The target was ubiquinol-cytochrome C reductase from Sphingomonas.

Target sequence: MRWLVKTEPDSYSFTDLVAEGRTEWTGIRNHTAANHLRAMAVGDDVLIYHSGKEKAAVGTATVARAAQPDGDEGWVSTSLAADVPLARPVTLALMKADPALADMAMIRQSRLSVSPITDTEWSVILRLAKG

Starting nanobody binder, numbered sequentially along the chain: QVQLVESGGGSVQAGGSLRLSCAASGQTLSDYYLGWFRQAPGKEREGVAALDGSRGTTYYADSVKGRFTVSLDNAKNTVYLQMNSLKPEDTALYYCAARKLSAFFNPFGTVKLYWGQGTQVTVSA

Here is the predicted structure of the unmutated complex.
């Protein structure tokens, strides 16, 4: 499966992920987001999206470890490994302008820090990244 | 923006205990991941213990698990490292470090860390 994950780059950017190679994705306390984390499998493709002022997908990662407990009460975390930067950022404006991406989960549920990406949506985003 | 000052280092015989303190100013620690790192002579700096200031979740290196405890006192804006059953191998310069909370967290990663100046811990055989 394929996923989009959001991060505030001033807190933890894609460049930071590349520098560390791998990171834990913790602190998720929304039930829908937690269900997405539970559905992740090792090797799943992940699109890293910089929220805040950038509002753009900037690179890819893979799921390095499936869901495990994150504190009490049944919450979970996963681990992500850096993959590659996109050749160019794919902005939210570009995503909204493309009819193939109009129904993306990220666009429909903009408050979620994690959302699924269909195979078609993934292919379109990668094509947009190539210019 | 956050300033960190360590204290509590010193000399102790093997089997003894020390408590390190890291007082923060400028920001409240409940918005930060907090870590203790150490560097022994001739070795690379390594993560020892870390704490999520918001949730209280703790992380430990295997070499100290069961002996060291990290904790946060929000009222004093201070993080502690309780070190029990100390061994000569624990001899090192100990650093407090903090990073603003993010959904992404490497417990012993070093990107975007604010560092203290360090406090020396020496454990005699």
């Amino acid at each position: 499966m394929r996923w989009l994950v959001k991060t505030e780059p001033d807190s933890y950017s894609f460049t930071d992920l590349v520098a560390e190679g791998r990171t834990e994705w913790t602190g998720i306390r929304n039930h829908t987001a937690a269900n997405h984390l539970r559905a992740m499998a090792v090797g799943d493709d992940v699109l890293i999206y910089h929220s805040g002022k950038e509002k753009a997908a900037v690179g890819t990662a893979t799921v390095a470890r499936a869901a495990q407990p994150d504190g009490d009460e049944g919450w979970v975390s996963t681990s992500l490994a850096a993959d590659v930067p996109l050749a160019r950022p794919v902005t939210l404006a570009l995503m909204k302008a493309d009819p193939a991406l109009a129904d993306m989960a990220m666009i429909r549920q903009s408050r979620l820090s994690v959302s699924p990406i269909t195979d078609t949506e993934w292919s379109v985003i990668l094509r947009l990244a190539k210019g | 923006q956050v300033q960190l000052v360590e204290s509590g280092g010193g000399s102790v015989q093997a089997g003894g205990s020390l408590r390190l303190s890291c007082a923060a100013s400028g920001q409240t620690l409940s918005d930060y991941y907090l870590g203790w790192f150490r560097q022994a002579p001739g070795k690379e700096r390594e993560g020892v213990a870390a704490l999520d200031g918001s949730r209280g979740t703790t992380y430990y290196a295997d070499s100290v698990k069961g002996r060291f405890t990290v904790s946060l006192d929000n009222a004093k804006n201070t993080v502690y490292l309780q070190m029990n059953s100390l061994k000569p191998e624990d001899t090192a310069l100990y650093y407090c470090a903090a990073r603003k909370l993010s959904a992404f967290f490497n417990p012993f990663g070093t990107v975007k860390l604010y560092w203290g100046q360090g406090t020396q811990v020496t454990v005699s055989a």

All structures and binding effects described here were inferred by computation, and none was observed experimentally.

## Variant 1: R55D, A103P

When R55D and A103P were put into the binder, predicted affinity fell, and the starting design remained the incumbent. In CDR2, R55 had packed against target G27, near the like charge of target R29. In CDR3, A103 had formed a backbone hydrogen bond with target T26. Aspartate would remove the charge repulsion, but proline lacks an amide hydrogen and may have disturbed the backbone pairing. No reliable pose emerged to distinguish these effects.

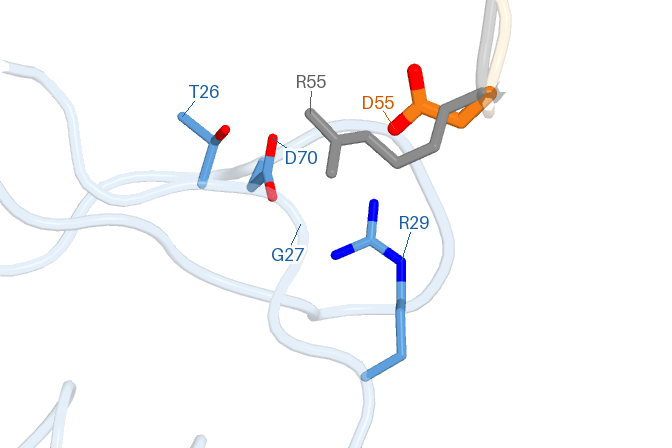
R55D overlaid on the earlier pose near target G27 and R29, with the old side chain gray, the new one orange and target residues blue. In every panel, a dashed line is a polar contact in that particular model; the text goes by what most predictions agree on, which may be fewer bonds.

## Variant 2: R55H, F104G, F105S

Carrying R55H, F104G and F105S, the binder was predicted to bind better and became the incumbent. H55 packed against target R29, and being mostly neutral, it probably eased the repulsion. In CDR3, F104 had packed against target V5, T7, Y12, T23, W25 and L80, whereas G104 paired with the backbone of target T26. The backbone of S105 also bonded to T26, replacing the bonds of F105 to target T23 and E24.

Elsewhere, binder T57, Y59 and S102 gained hydrogen bonds to target R29, D70 and T7, respectively. Binder A103 lost its bond to T26, and binder N106 lost its contacts with target E20 and R22. The new polar contacts may have outweighed the lost packing, although no single mutation could be credited.

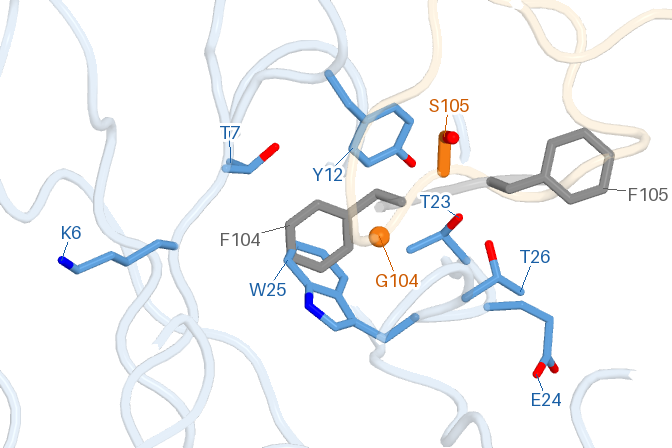
F104G and F105S with target T7, Y12 and T23 through T26.

## Variant 3: R99G, L101I, S105Y

With R99G, L101I and S105Y, the binder was expected to fall far short of the incumbent, which was kept. In CDR3, R99 and L101 had only grazed target S11, while the backbone of S105 had bonded to target T26. Glycine may have loosened the loop, or tyrosine may have shifted that backbone, but the variant could not be placed with confidence.

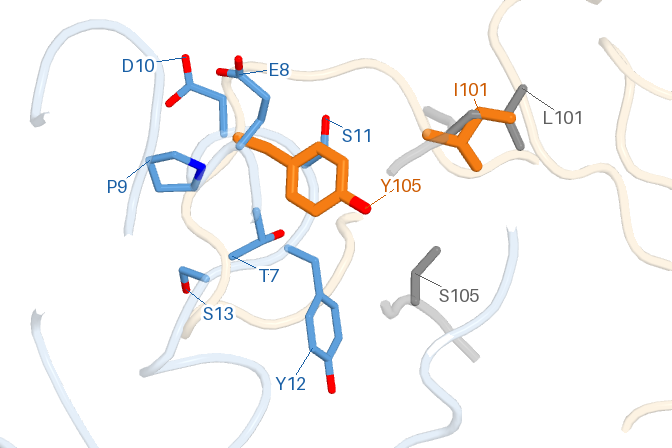
S105Y and L101I overlaid on the earlier pose near target T7 through S13.

## Variant 4: R99T, K100R, S105T

Relative to the incumbent, R99T, K100R and S105T seemed, in the prediction, to strongly disfavor complex formation, and they were dropped. Binder R99 and K100 had made marginal contact with target S11, and binder S105 had bonded to target T26 through its backbone. K100R preserved the charge and S105T the hydroxyl, yet no dependable pose resulted. The contacts did not explain so large a loss.

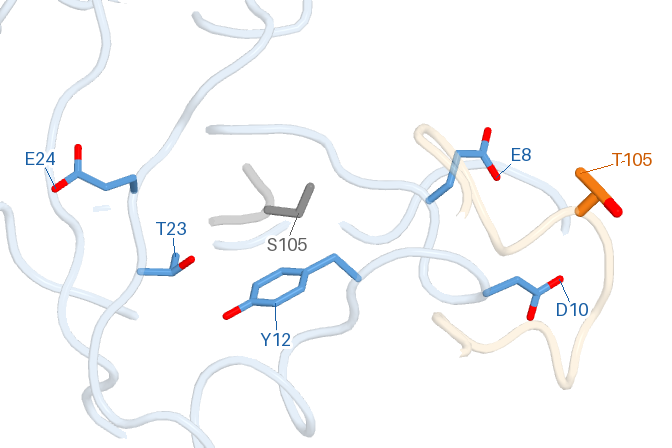
S105T overlaid on the earlier pose near target Y12, T23 and E24.

## Variant 5: P107T, G109T, K112Y

After P107T, G109T and K112Y, the modelled interface was plausibly much less stable, and the incumbent stood. In CDR3, P107 had packed on target T26 and G109 had brushed target E20. Binder K112 had bonded to the backbone of target P9, packed on D10 and formed a salt bridge with D16. Tyrosine could not supply that charge, and replacing proline and glycine may have reshaped the loop. The new pose was uncertain.

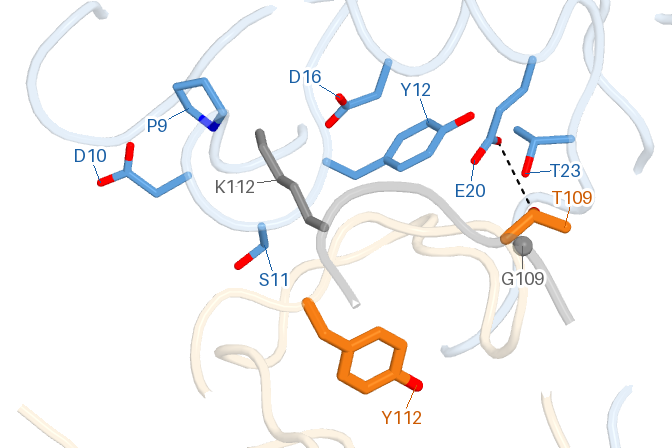
K112Y and G109T with target P9, D10, D16 and E20.

## Variant 6: Y33N, G104S

The Y33N, G104S variant was compared with the incumbent. Its predicted binding was judged far worse, and it was discarded. Y33 in CDR1 and the backbone of G104 in CDR3 had both hydrogen-bonded to target T26. Asparagine may have been too short to reach it, and serine brought a polar group to a position that had originally faced largely hydrophobic residues. Without a credible pose, neither explanation could be checked.

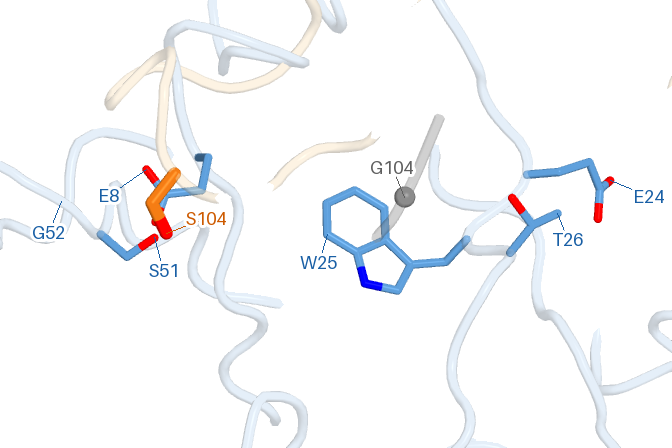
G104S overlaid on the earlier pose near target E24, W25 and T26.

## Variant 7: Y33L, N106H, K112M

Introducing Y33L, N106H and K112M sharply lowered predicted affinity, so the incumbent was retained. Binder Y33 had bonded to target T26, the backbone of binder N106 to target T23, and binder K112 to target P9 and D16. Methionine resembles lysine in length but cannot form its salt bridge, and leucine has no hydroxyl. These polar losses may have contributed, although the complex was not confidently modelled.

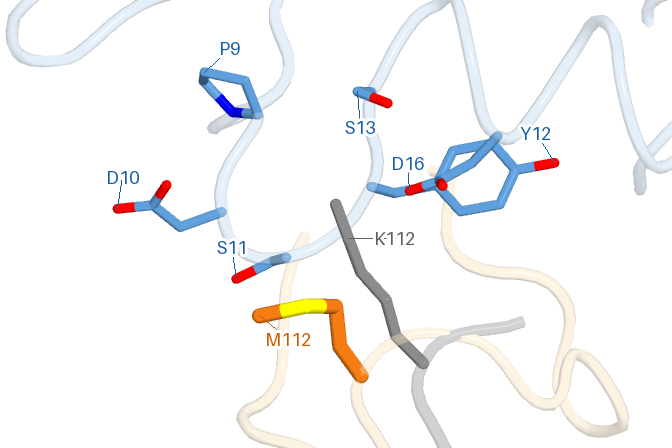
K112M with target P9, D10 and D16.

## Variant 8: A103P, G104F, S105V

Carrying A103P, G104F and S105V, the binder was predicted to bind far worse than the incumbent and was set aside. The backbone of this CDR3 stretch had bonded to target T7 through A103 and to target T26 through G104 and S105. No reliable pose replaced that arrangement. Because the starting design had accommodated F104, the loss may have reflected its new context, including the backbone constraint of proline.

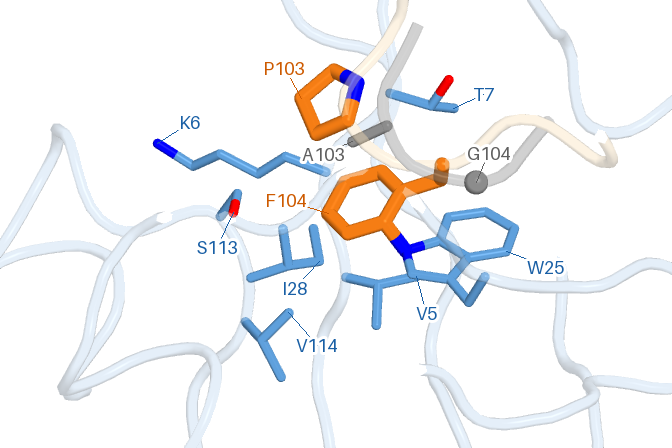
G104F and A103P with target V5, T7, W25 and I28.

## Variant 9: G104S, S105N, T110N

With G104S, S105N and T110N, the incumbent was expected to remain by far the better binder, and it was kept. Binder G104 and S105 had bonded to target T26, and binder T110 to target E20, all through their backbones. Such bonds depend on loop shape, which the new side chains may have altered. The variant had no well-defined position on the target.

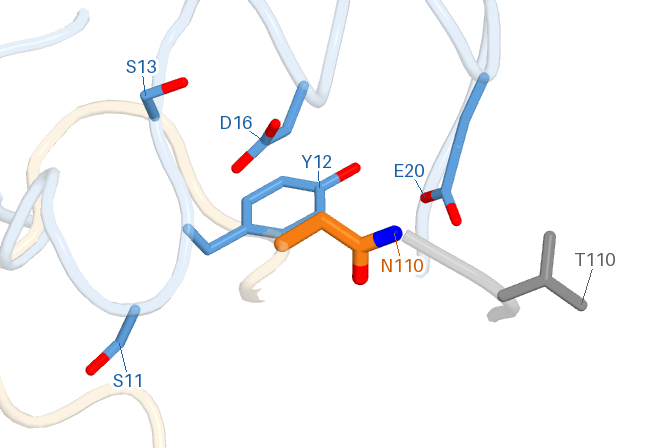
T110N overlaid on the earlier pose near target D16 and E20.

## Variant 10: L101H, N106L, V111L

In the prediction, L101H, N106L and V111L appeared to strongly disfavor complex formation, leaving the incumbent in place. Binder L101 had lightly touched target S11, and the backbone of binder N106 had bonded to target T23. In CDR3, V111 had packed against target Y12 and the helical residues D16 and E20. Leucine branches farther from the backbone than valine and may have fitted less well, but the pose was too uncertain to tell.

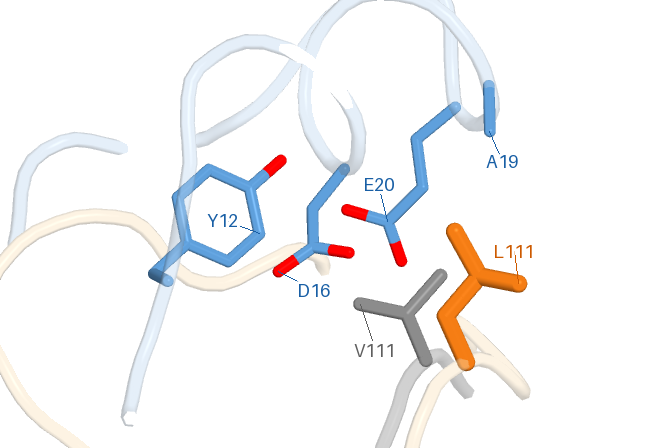
V111L with target Y12, D16, A19 and E20.

## Variant 11: Y33F, D52N

After Y33F and D52N, the modelled interface was plausibly more stable, and this variant became the incumbent. Binder F33 kept the aromatic ring but lost the hydrogen bond to target T26, which it now only grazed. In CDR2, D52 had lacked a steady contact, whereas N52 lightly touched target G27. Binder L101 gained a backbone hydrogen bond to target S11, and binder N106 gained a hydrogen bond to target E20. The benefit may therefore have been indirect, and the hydroxyl at position 33 appeared dispensable.

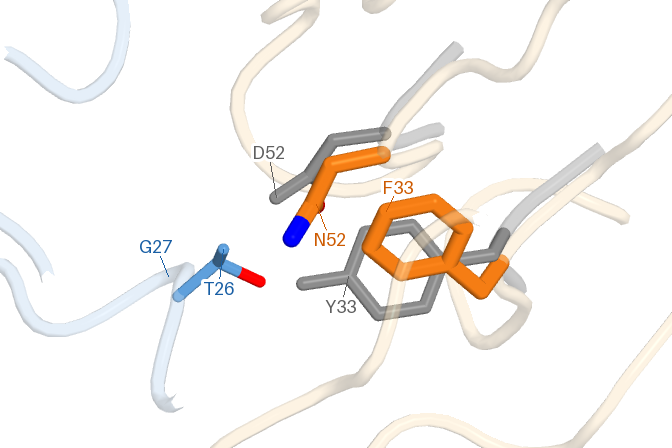
Y33F and D52N with target T26 and G27.

## Variant 12: R99N, K112H

The R99N, K112H variant was judged far worse than the incumbent in predicted binding and was not retained. Binder R99 had been at the fringe of target S11, while binder K112 had engaged target P9, D10, S11 and D16. Histidine is shorter than lysine and mostly uncharged, so it probably could not sustain the salt bridge to D16. No trustworthy pose was obtained.

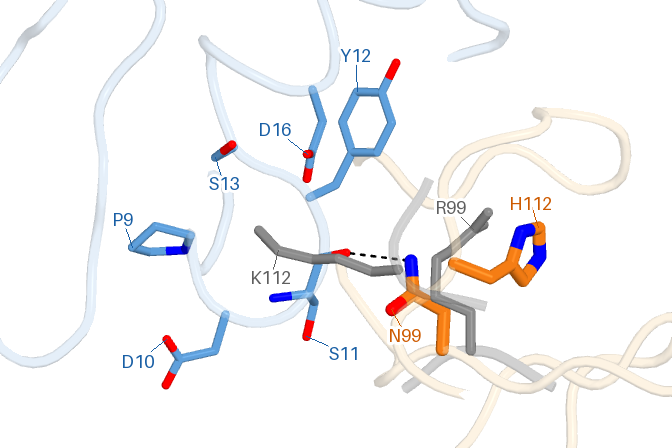
K112H and R99N with target P9 through S13 and D16.

## Variant 13: L101R, G104R, S105E

When L101R, G104R and S105E were introduced, predicted affinity dropped steeply, and the incumbent stood. The backbones of binder L101 and S105 had bonded to target S11 and T26, respectively, while binder G104 had skimmed target W25, T26 and I28. The pose was unresolved, but arginine probably suited this largely hydrophobic site poorly, and glutamate may have been repelled by target E24.

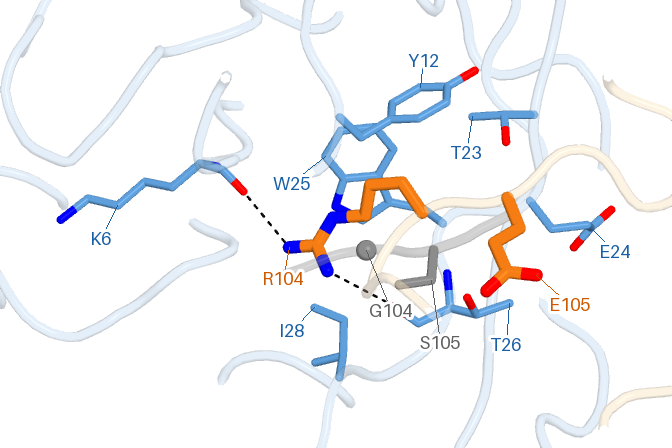
G104R and S105E with target Y12, E24, W25, T26 and I28.

## Variant 14: H55Y, S102L, G104E

Carrying H55Y, S102L and G104E, the binder was predicted to bind much more weakly, and the mutations were dropped. Binder H55 had packed on target G27 and R29, and binder S102 on target S11. Both replacements added bulk, while glutamate at position 104 risked burying a charge beside target W25. These remained conjectures in the absence of a dependable pose.

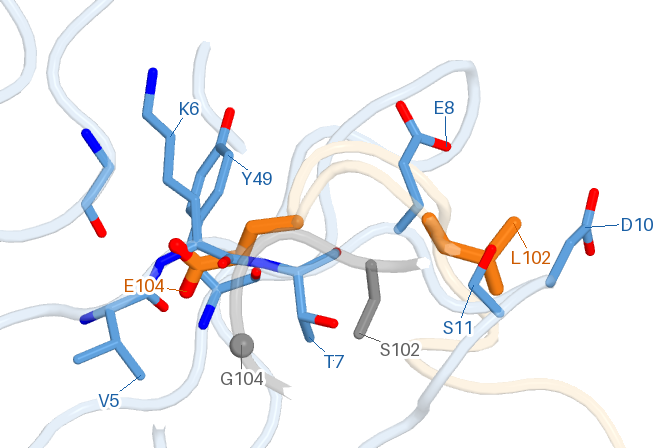
G104E and S102L overlaid on the earlier pose near target V5, T7 and S11.

## Variant 15: T57W, K100T

With T57W and K100T, the binder was expected to trail the incumbent by a wide margin and was discarded. In CDR2, T57 had hydrogen-bonded to target R29, whereas binder K100 had scarcely reached target S11. Exchanging a small hydroxyl side chain for a bulky indole probably forfeited that bond, although the variant could not be positioned reliably.

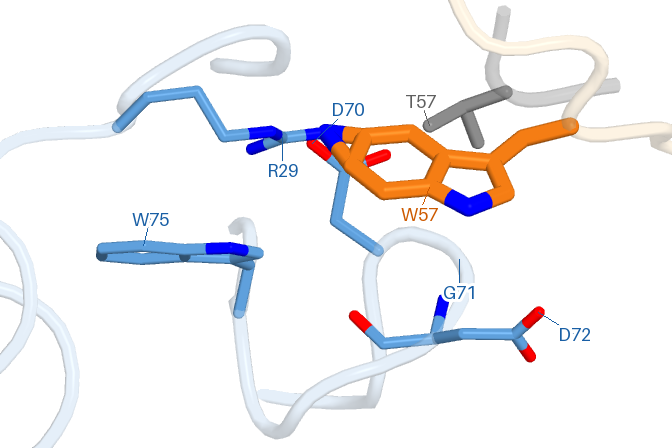
T57W with target R29, D70 and W75.

## Variant 16: H55F, G104M, P107R

Relative to the incumbent, H55F, G104M and P107R were predicted to strongly disfavor complex formation, and none was kept. Binder H55 had packed on target G27 and R29, binder G104 had grazed W25, and binder P107 had packed on target E24 and T26. Methionine offered hydrophobic bulk, but losing the polar imidazole or the rigid proline may have outweighed it. No convincing pose was available to test this.

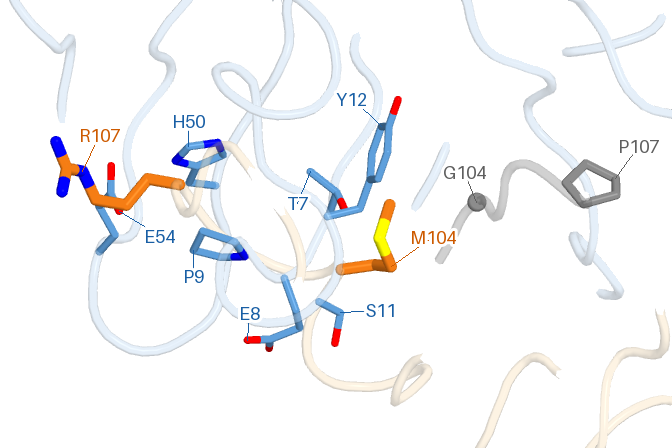
G104M and P107R overlaid on the earlier pose near target T7, S11 and Y12.

## Variant 17: S54G, G104I, V111I

After S54G, G104I and V111I, the modelled interface was plausibly much more stable, and the variant became the incumbent. Where glycine had made only glancing contact, binder I104 packed against target T7, Y12, T23, E24 and W25. Binder I111 still packed on target D16 and E20, but lost the packing of valine on Y12 and its backbone bond to E20. Position 54 in CDR2 made no steady contact before or after.

Binder N52 and H55 gained hydrogen bonds to the backbone of target T26, and binder A103 paired with the backbone of target G27, while binder T110 lost its bond to E20. Refilling the hydrophobic site with a compact side chain was the likeliest source of the gain, although G104I was not tested alone.

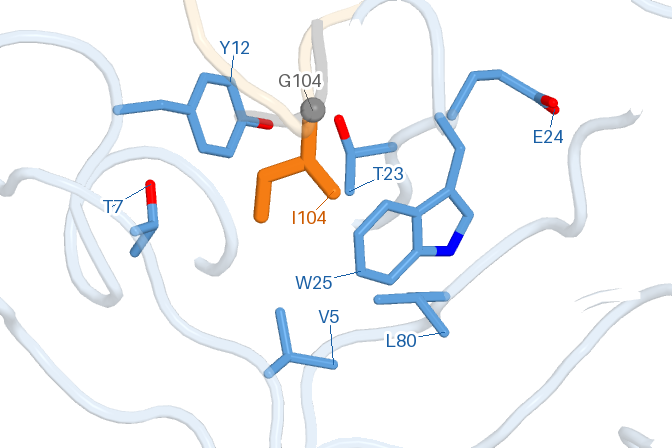
G104I with target V5, T7, Y12, T23, E24, W25 and L80.

## Final design and target preferences

Variant 17 was the best design overall, with a confidently modelled interface and far better predicted binding than the start. It carried Y33F, D52N, S54G, R55H, F104I, F105S and V111I.

Final sequence: QVQLVESGGGSVQAGGSLRLSCAASGQTLSDYFLGWFRQAPGKEREGVAALNGGHGTTYYADSVKGRFTVSLDNAKNTVYLQMNSLKPEDTALYYCAARKLSAISNPFGTIKLYWGQGTQVTVSA

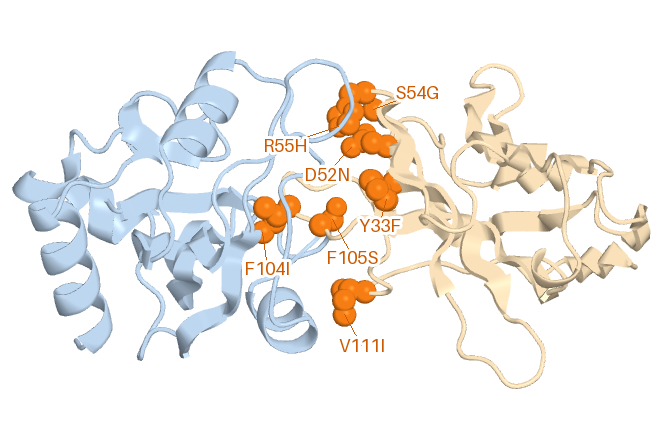
The final complex, with the target pale blue, the binder pale orange and the side chains that differ from the start as orange spheres.

The predictions favored a CDR3 whose backbone at positions 103 and 105 paired with the target stretch from T23 to G27. Between them, they favored a compact hydrophobic side chain, I104, against target Y12 and W25. Small, polar S105 and the ring of P107 engaged target T26, while N106 bonded to target E20 and R22. At the target's acidic patch, the preferred residues were a β-branched aliphatic at position 111 and lysine at 112, forming a salt bridge with D16. In CDR2, the predictions favored neutral polar side chains: N52 and H55 for the backbone of target T26, T57 for R29 and Y59 for D70.

The predictions argued against proline at binder position 103, polar or charged side chains at 104, loss of the charge at 112, a charge or larger ring at 55, and bulk at 57. Every variant combined mutations, so these preferences remained inferences about individual positions.